Designing a minibinder for a DUF1579 domain-containing protein

A tyrosine, touched by a helix, a strand and loops of the binder, marks this site on a DUF1579 domain-containing protein from Verrucomicrobiota. All structures and binding effects described here are computed by a predictive model, not measured in a laboratory.

Target sequence: MKSKLFLSLFYLGGSLAAIAAEELPLNAHLEPLRPLLEKTWKGTFKESKPDKPTVDVQRWERALNGQAIRILHSINDGAYGGETLLIWDEPRKIISFYYFTTGGYTTTGTLEPRGGKFITHEDVKGDANGVTEVRSTSEILPDGKFHVKAEYLKNGEWTPGHEVTYQEAPGSKVVFK

Starting binder, 68 residues: VRKRLLEIAREILGDDIDDEALAEALAEADANDDDDSSSVTFALADGKTTVTVIFTAYGPQFIVDPRS

Predicted starting complex, target first:
């Protein structure tokens, strides 16, 4: 009679193994980005041609036991893309990002949450026809879309760059060839 | 690296790129294989415009200038 209670306990033990994984918390400095996480985002560059759109798909995920955020992205089903890790840089007191691309190069930059927006700066490597820096301002809009507007520093002057509004696209995938 | 970036730009921009400008840019890329640049510049097929493509964390940035 009491042996049947042991069999019931063994049943529960199997269930515990199936749900035992405890997720470590996201780094507190990354928390402002949480609304973007575990989602796939799709947007079309505002400045692209209607008959030849430039389309970006991004996947945002927690990484490294919550100490980082990983972004995978692809343009036009893998024509271009990359992987970004965002991590809190304690010595500098800012979020740093490291960007690795299908072009075979890397860049770095910073992200700062500010007043419900995110401000990024990215240095431009090499000779880029007088362009030395790209910055962006982004925000999650009231309708849940994610708006990004970039600017570039050309010959000492900030100039408007690309603009994209992303919406959640759970059926879309980041594509690498 | 520069050669790969030119091929990526061609895939995105397609027939907007001038074929002769692309061939010239590819030849220059073969001559300068140690370039650590994240951008390429070439003429568009309209004969009036150049584009600089900068590959950033938020995708390619297309910068259009008058051809001088």
């Amino acid at each position: 009679m009491k042996s049947k209670l042991f069999l019931s306990l063994f049943y529960l033990g199997g269930s515990l193994a199936a749900i035992a994984a405890e997720e470590l918390p996201l780094n507190a400095h990354l928390e402002p980005l949480r609304p973007l996480l575990e989602k796939t985002w799709k947007g079309t560059f505002k400045e692209s041609k209607p008959d030849k759109p430039t389309v970006d798909v991004q996947r945002w995920e927690r990484a490294l036991n919550g100490q980082a955020i990983r972004i995978l992205h692809s343009i036009n089903d893998g024509a271009y893309g990359g992987e970004t890790l965002l991590i809190w840089d304690e010595p500098r007191k800012i979020i740093s990002f490291y960007y690795f691309t299908t072009g075979g190069y890397t860049t770095t930059g910073t992200l700062e949450p500010r007043g419900g927006k995110f401000i990024t700066h990215e240095d431009v490597k090499g000779d880029a026809n007088g362009v030395t820096e790209v910055r962006s301002t982004s925000e999650i809009l009231p309708d849940g879309k994610f708006h990004v507007k970039a600017e570039y520093l050309k010959n000492g002057e900030w100039t408007p760059g690309h603009e994209v509004t992303y919406q959640e696209a759970p059926g879309s995938k980041v594509v690498f060839k | 690296v520069r050669k790969r970036l030119l091929e990526i730009a061609r895939e995105i921009l397609g027939d907007d790129i001038d074929d002769e400008a692309l061939a010239e840019a590819l030849a220059e890329a073969d001559a300068n294989d140690d370039d650590d640049s994240s951008s390429v510049t070439f003429a568009l097929a309209d004969g009036k415009t150049t584009v600089t493509v900068i590959f950033t964390a938020y995708g390619p940035q297309f910068i259009v200038d008058p051809r001088s």

That tyrosine is the target's Tyr105. Nearby, the binder's second and third strands form a hairpin whose tip, residues 56 to 59, rests against the target's sheet. Every replacement is in the binder, and each mutant is compared with the parent, the best design so far.

1. What does phenylalanine in place of Tyr58 do at the hairpin tip? Prediction: it is tolerated, and the parent stays. The ring keeps target Thr120 but trades Ser136 and Val148 for Phe97, while the backbone still hydrogen-bonds to target His162. The hydroxyl appears dispensable.

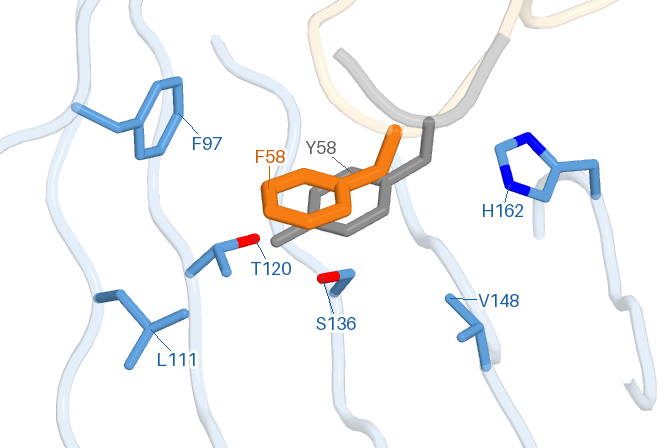
Phenylalanine (orange) in place of Tyr58 (gray), with target residues including Phe97, Thr120 and His162 in blue. The close-ups each come from a single predicted structure, whose polar contacts are dashed; only those that persist from model to model count as bonds in the text.

2. Does aspartate in place of loop residue Ser37 matter? Prediction: the modelled interface is essentially unchanged, and serine remains. Either residue only grazes the target's Lys125 to Asp127 loop. Binder Ser38 gains a hydrogen bond to the backbone of target Lys125, perhaps offsetting binder Asp36's lost salt bridge to that lysine.

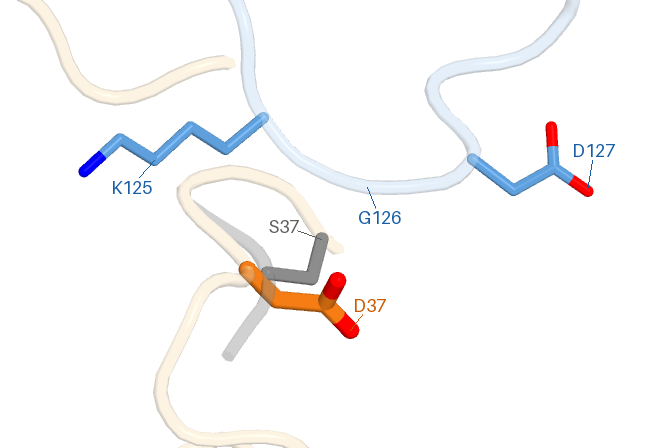
Aspartate in place of Ser37, beside target Lys125, Gly126 and Asp127.

3. What about valine in place of Arg2, with leucine in place of Asp15? Prediction: the pair is severely damaging and is dropped. In the parent, helical Arg2 has no lasting target contact, while loop residue Asp15 forms a salt bridge with target Lys52. Leucine cannot do that, but the mutant's placement is too uncertain to show the cause.

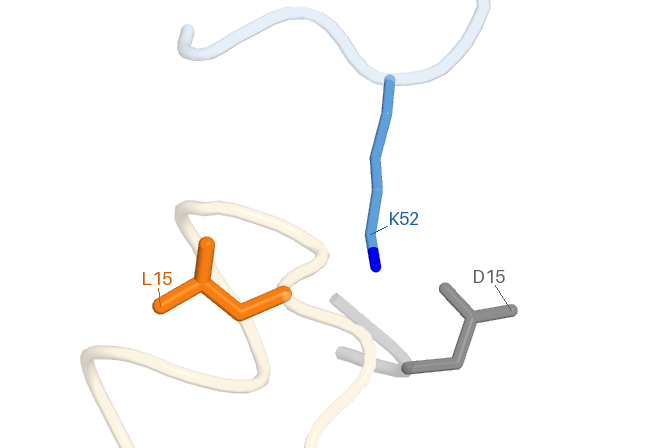
Leucine in place of Asp15, overlaid on the parent's pose near target Lys52.

4. How does the tip respond to leucine in place of Ala57 and asparagine in place of Gly59? Prediction: the modelled interface deteriorates, so the parent stands. Ala57 lies against target Phe97 and Tyr99, and Gly59 skims Phe45 and Ile75. The turn may need glycine's flexibility, though the mutant gives no reliable arrangement to inspect.

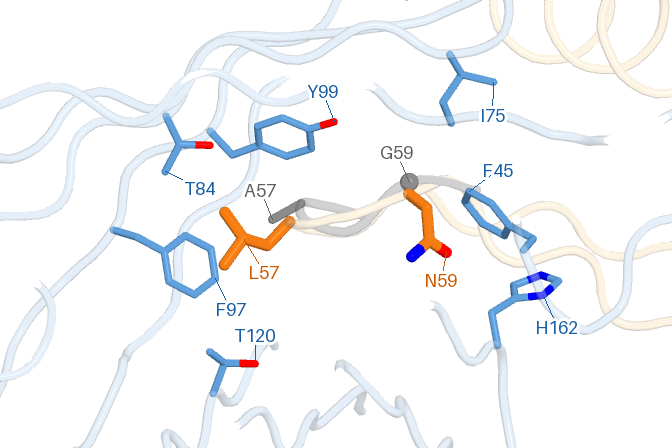
Leucine in place of Ala57 and asparagine in place of Gly59, near target Phe45, Ile75, Phe97 and Tyr99.

5. What follows from aspartate in place of Ile12 and serine in place of Gln61? Prediction: this mutant is expected to bind far more weakly and is discarded. Helical Ile12 had met target Ile75, and Gln61, on the third strand, had hydrogen-bonded to target His162. A charge facing a greasy residue could be costly, as could a shorter polar reach, but the mutant cannot be placed with confidence.

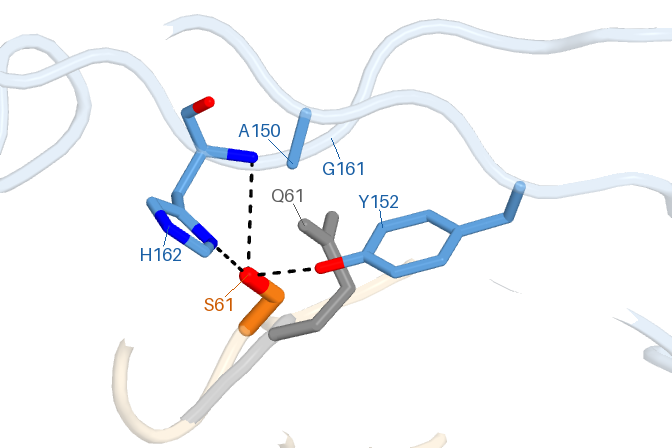
Serine in place of Gln61, near target Tyr152, Gly161 and His162.

6. What happens with valine in place of Ile54 and isoleucine in place of Ala57? Prediction: the modelled interface improves, and this becomes the parent. On the second strand, Val54 keeps target Val124 but releases Ala128 and Val131. Ile57 leaves target Tyr99 and nestles against Thr84, Phe97 and Glu122, preserving its backbone hydrogen bond to Glu122. Fuller packing at the tip may help, although neither replacement is tested alone.

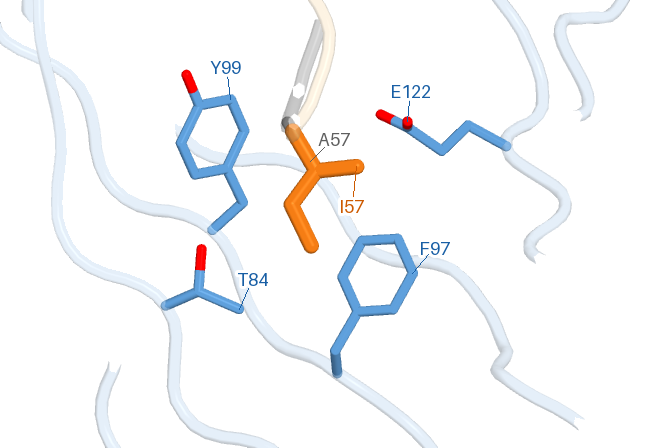
Isoleucine in place of Ala57, among target Thr84, Phe97, Tyr99 and Glu122.

7. And alanine in place of both Ser37 and Ser39? Prediction: the pair is advantageous, and both carry forward. Position 37 still only brushes the target. Ala39, on the first strand, stays against target Ala128 and adds a backbone hydrogen bond with Lys125, whose side chain binder Asp36 now leans on. Binder Gln61 loses its bond to the backbone of target His162. The segment may sit more snugly, though its new bond is not consistently seen.

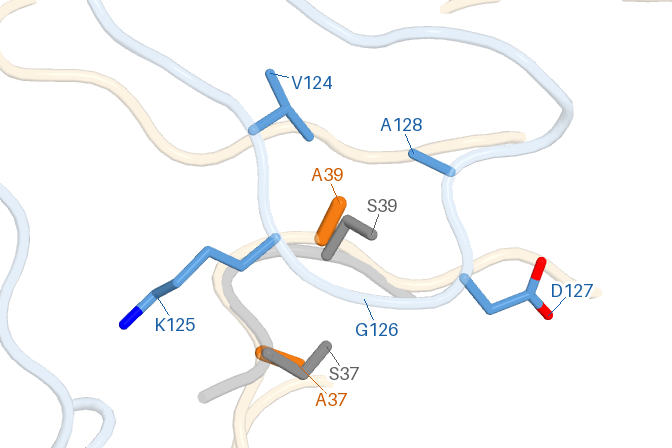
Alanine in place of Ser37 and Ser39, along target Val124 to Ala128.

8. Does length matter on the third strand, with glutamate in place of Asp65? Prediction: the modelled interface holds steady, and aspartate stays. Both acids form a salt bridge with target Lys154, whose flexibility probably accommodates either.

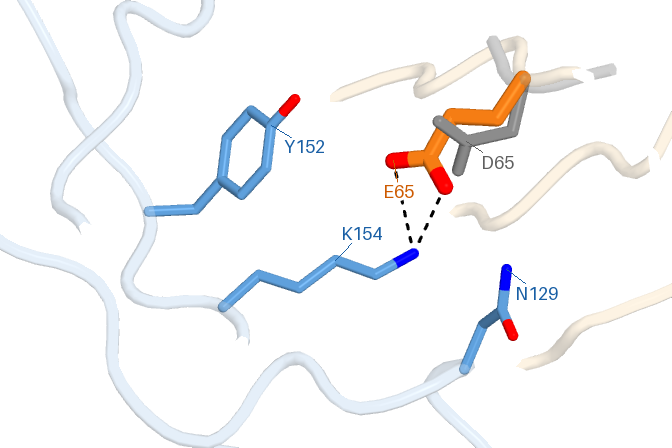
Glutamate in place of Asp65, near target Asn129, Tyr152 and Lys154.

9. What comes of valine in place of Phe42, on the first strand? Prediction: the mutant is expected to bind more tightly, and it becomes the parent. Neither residue touches the target consistently, and binder Gln61 merely shifts its packing from target Gly161 to His162. The contacts do not explain the gain; valine's liking for strands might help the fold.

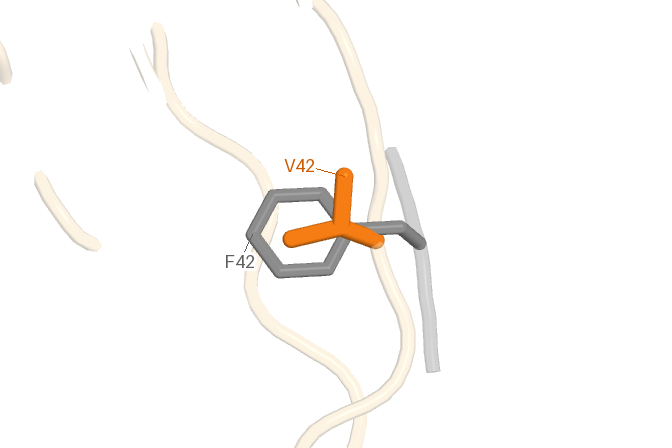
Valine in place of Phe42, with no target residue near enough to draw.

10. How do arginine in place of Ala39 and valine in place of Ile57 fare? Prediction: the modelled interface deteriorates sharply, and neither is kept. Arg39 spreads over target Gly126 to Ala128, while binder Asp36 and Ser38 lose their salt bridge and backbone pairing with target Lys125. Val57 retains target Phe97 and its bond to Glu122, but binder Tyr58 loses its bond to target His162. Arginine may crowd the target's loop, though the two effects cannot be separated.

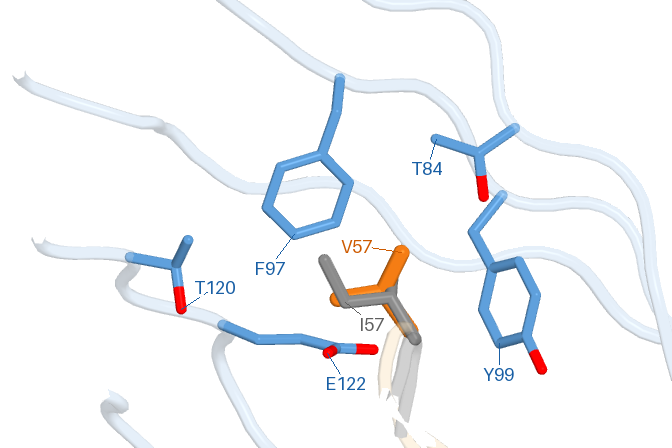
Valine in place of Ile57, among target Thr84, Phe97, Tyr99 and Glu122.

11. What of isoleucine in place of Arg4 and serine in place of Asp16? Prediction: together they are damaging, so the parent remains. Helical Ile4 still touches target Gly103 but lacks arginine's hydrogen bond to its backbone. Loop residue Ser16 forfeits salt bridges to target Lys49 and Lys52, and binder Leu13 loses its bond to Lys52. These polar losses plausibly explain the result.

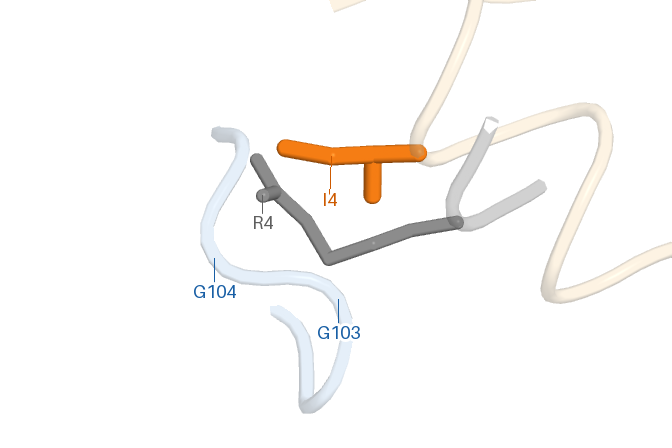
Isoleucine in place of Arg4, beside target Gly103 and Gly104.

12. Does serine in place of Thr49, on the second strand, make a difference? Prediction: it is tolerated, but not adopted. Neither side chain has a persistent target partner, and a new contact between binder Phe62 and target Phe45 brings no evident benefit.

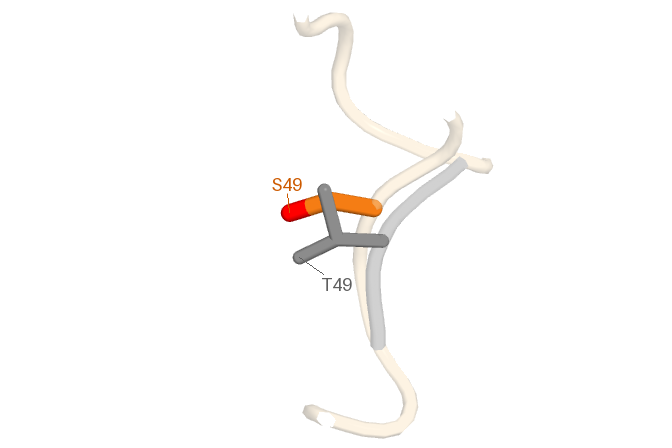
Serine in place of Thr49, with no target residue close enough to show.

13. What results from leucine in place of Tyr58 and glutamine in place of Phe62? Prediction: the combination is highly damaging and is set aside. Leu58 keeps target Ser136 and reaches Ala150, but loses Phe146, Val148 and the backbone bond to His162. Position 62, on the third strand, scarcely meets target Thr54 either way. The tip may need a ring, or Phe62 may support the binder's fold.

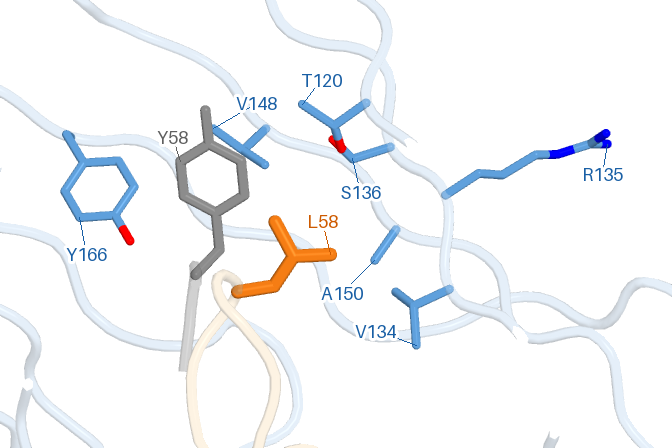
Leucine in place of Tyr58, near target Ser136, Val148 and Ala150.

14. How does glutamine in place of Phe55 suit the second strand? Prediction: the mutant is expected to bind more weakly, and phenylalanine stays. The ring had rested against target Tyr80 and Tyr105. Glutamine hydrogen-bonds to both but stops packing against Tyr80, and binder Thr56 loses its backbone bond to target Tyr99. The new bonds apparently do not repay the lost aromatic contact.

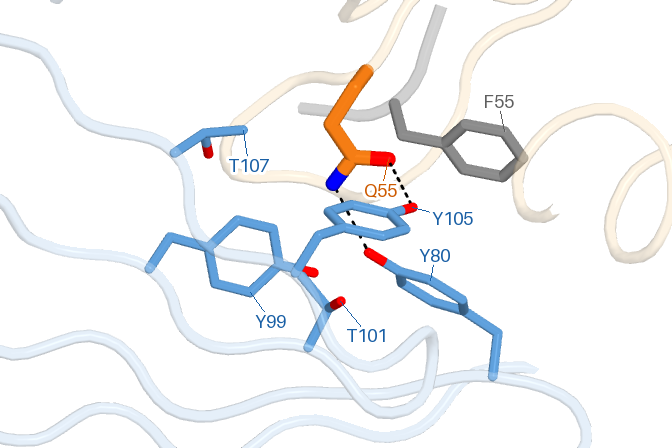
Glutamine in place of Phe55, among target Tyr80, Tyr99 and Tyr105.

15. Where do valine in place of Thr52 and asparagine in place of Gln61 lead? Prediction: the modelled interface deteriorates greatly, leaving the parent unchanged. On the second strand, Val52 covers target Ala128 and Asn129 as threonine did. Asn61 bonds to target Tyr152 and His162 but no longer to the histidine's backbone, and binder Tyr58 loses its own bond to His162. The shorter amide may shift the hairpin, though valine could also contribute.

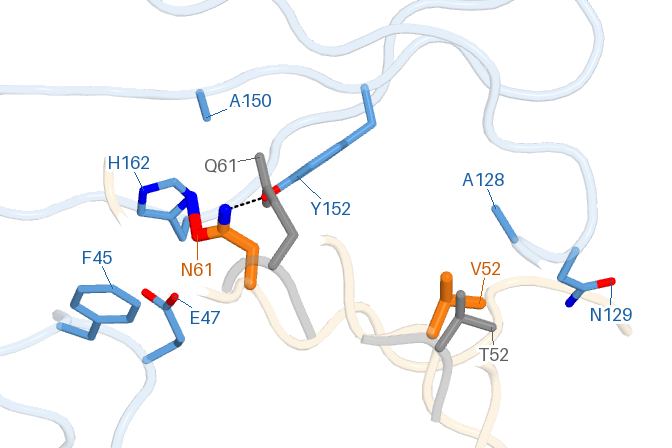
Valine in place of Thr52 and asparagine in place of Gln61, near target Ala128, Asn129, Tyr152 and His162.

The best design is mutant 9, carrying Ala37, Ala39, Val42, Val54 and Ile57. Its interface is modelled with confidence, and it is predicted to bind far more tightly than the starting binder.

Final binder: VRKRLLEIAREILGDDIDDEALAEALAEADANDDDDASAVTVALADGKTTVTVVFTIYGPQFIVDPRS

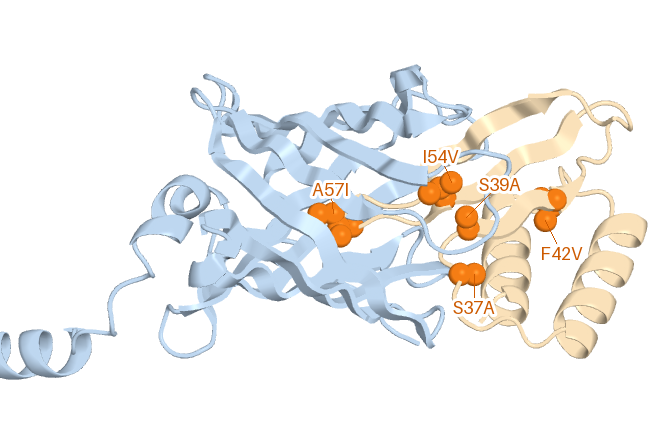
The final complex, with the target pale blue, the binder pale orange and the replaced side chains as orange spheres.

What, then, does this target want? The predictions favor a hydrophobic hairpin: phenylalanine at 55 against target Tyr80 and Tyr105, isoleucine at 57 against target Phe97 together with valine at 54, and an aromatic ring at 58. They also favor alanines at 37 and 39 beside the target's Lys125 loop, and valine at 42, away from the interface. The favored polar contacts run from binder Gln61 to target His162, from Arg4 to target Gly103, and from acids at 16, 36 and 65 to target lysines.

The predictions argue against glutamine at 55. On the less certain evidence of paired replacements, they also discourage removing the acids at 15 and 16, putting a charge at 12, enlarging 39 or 59, and shortening 61.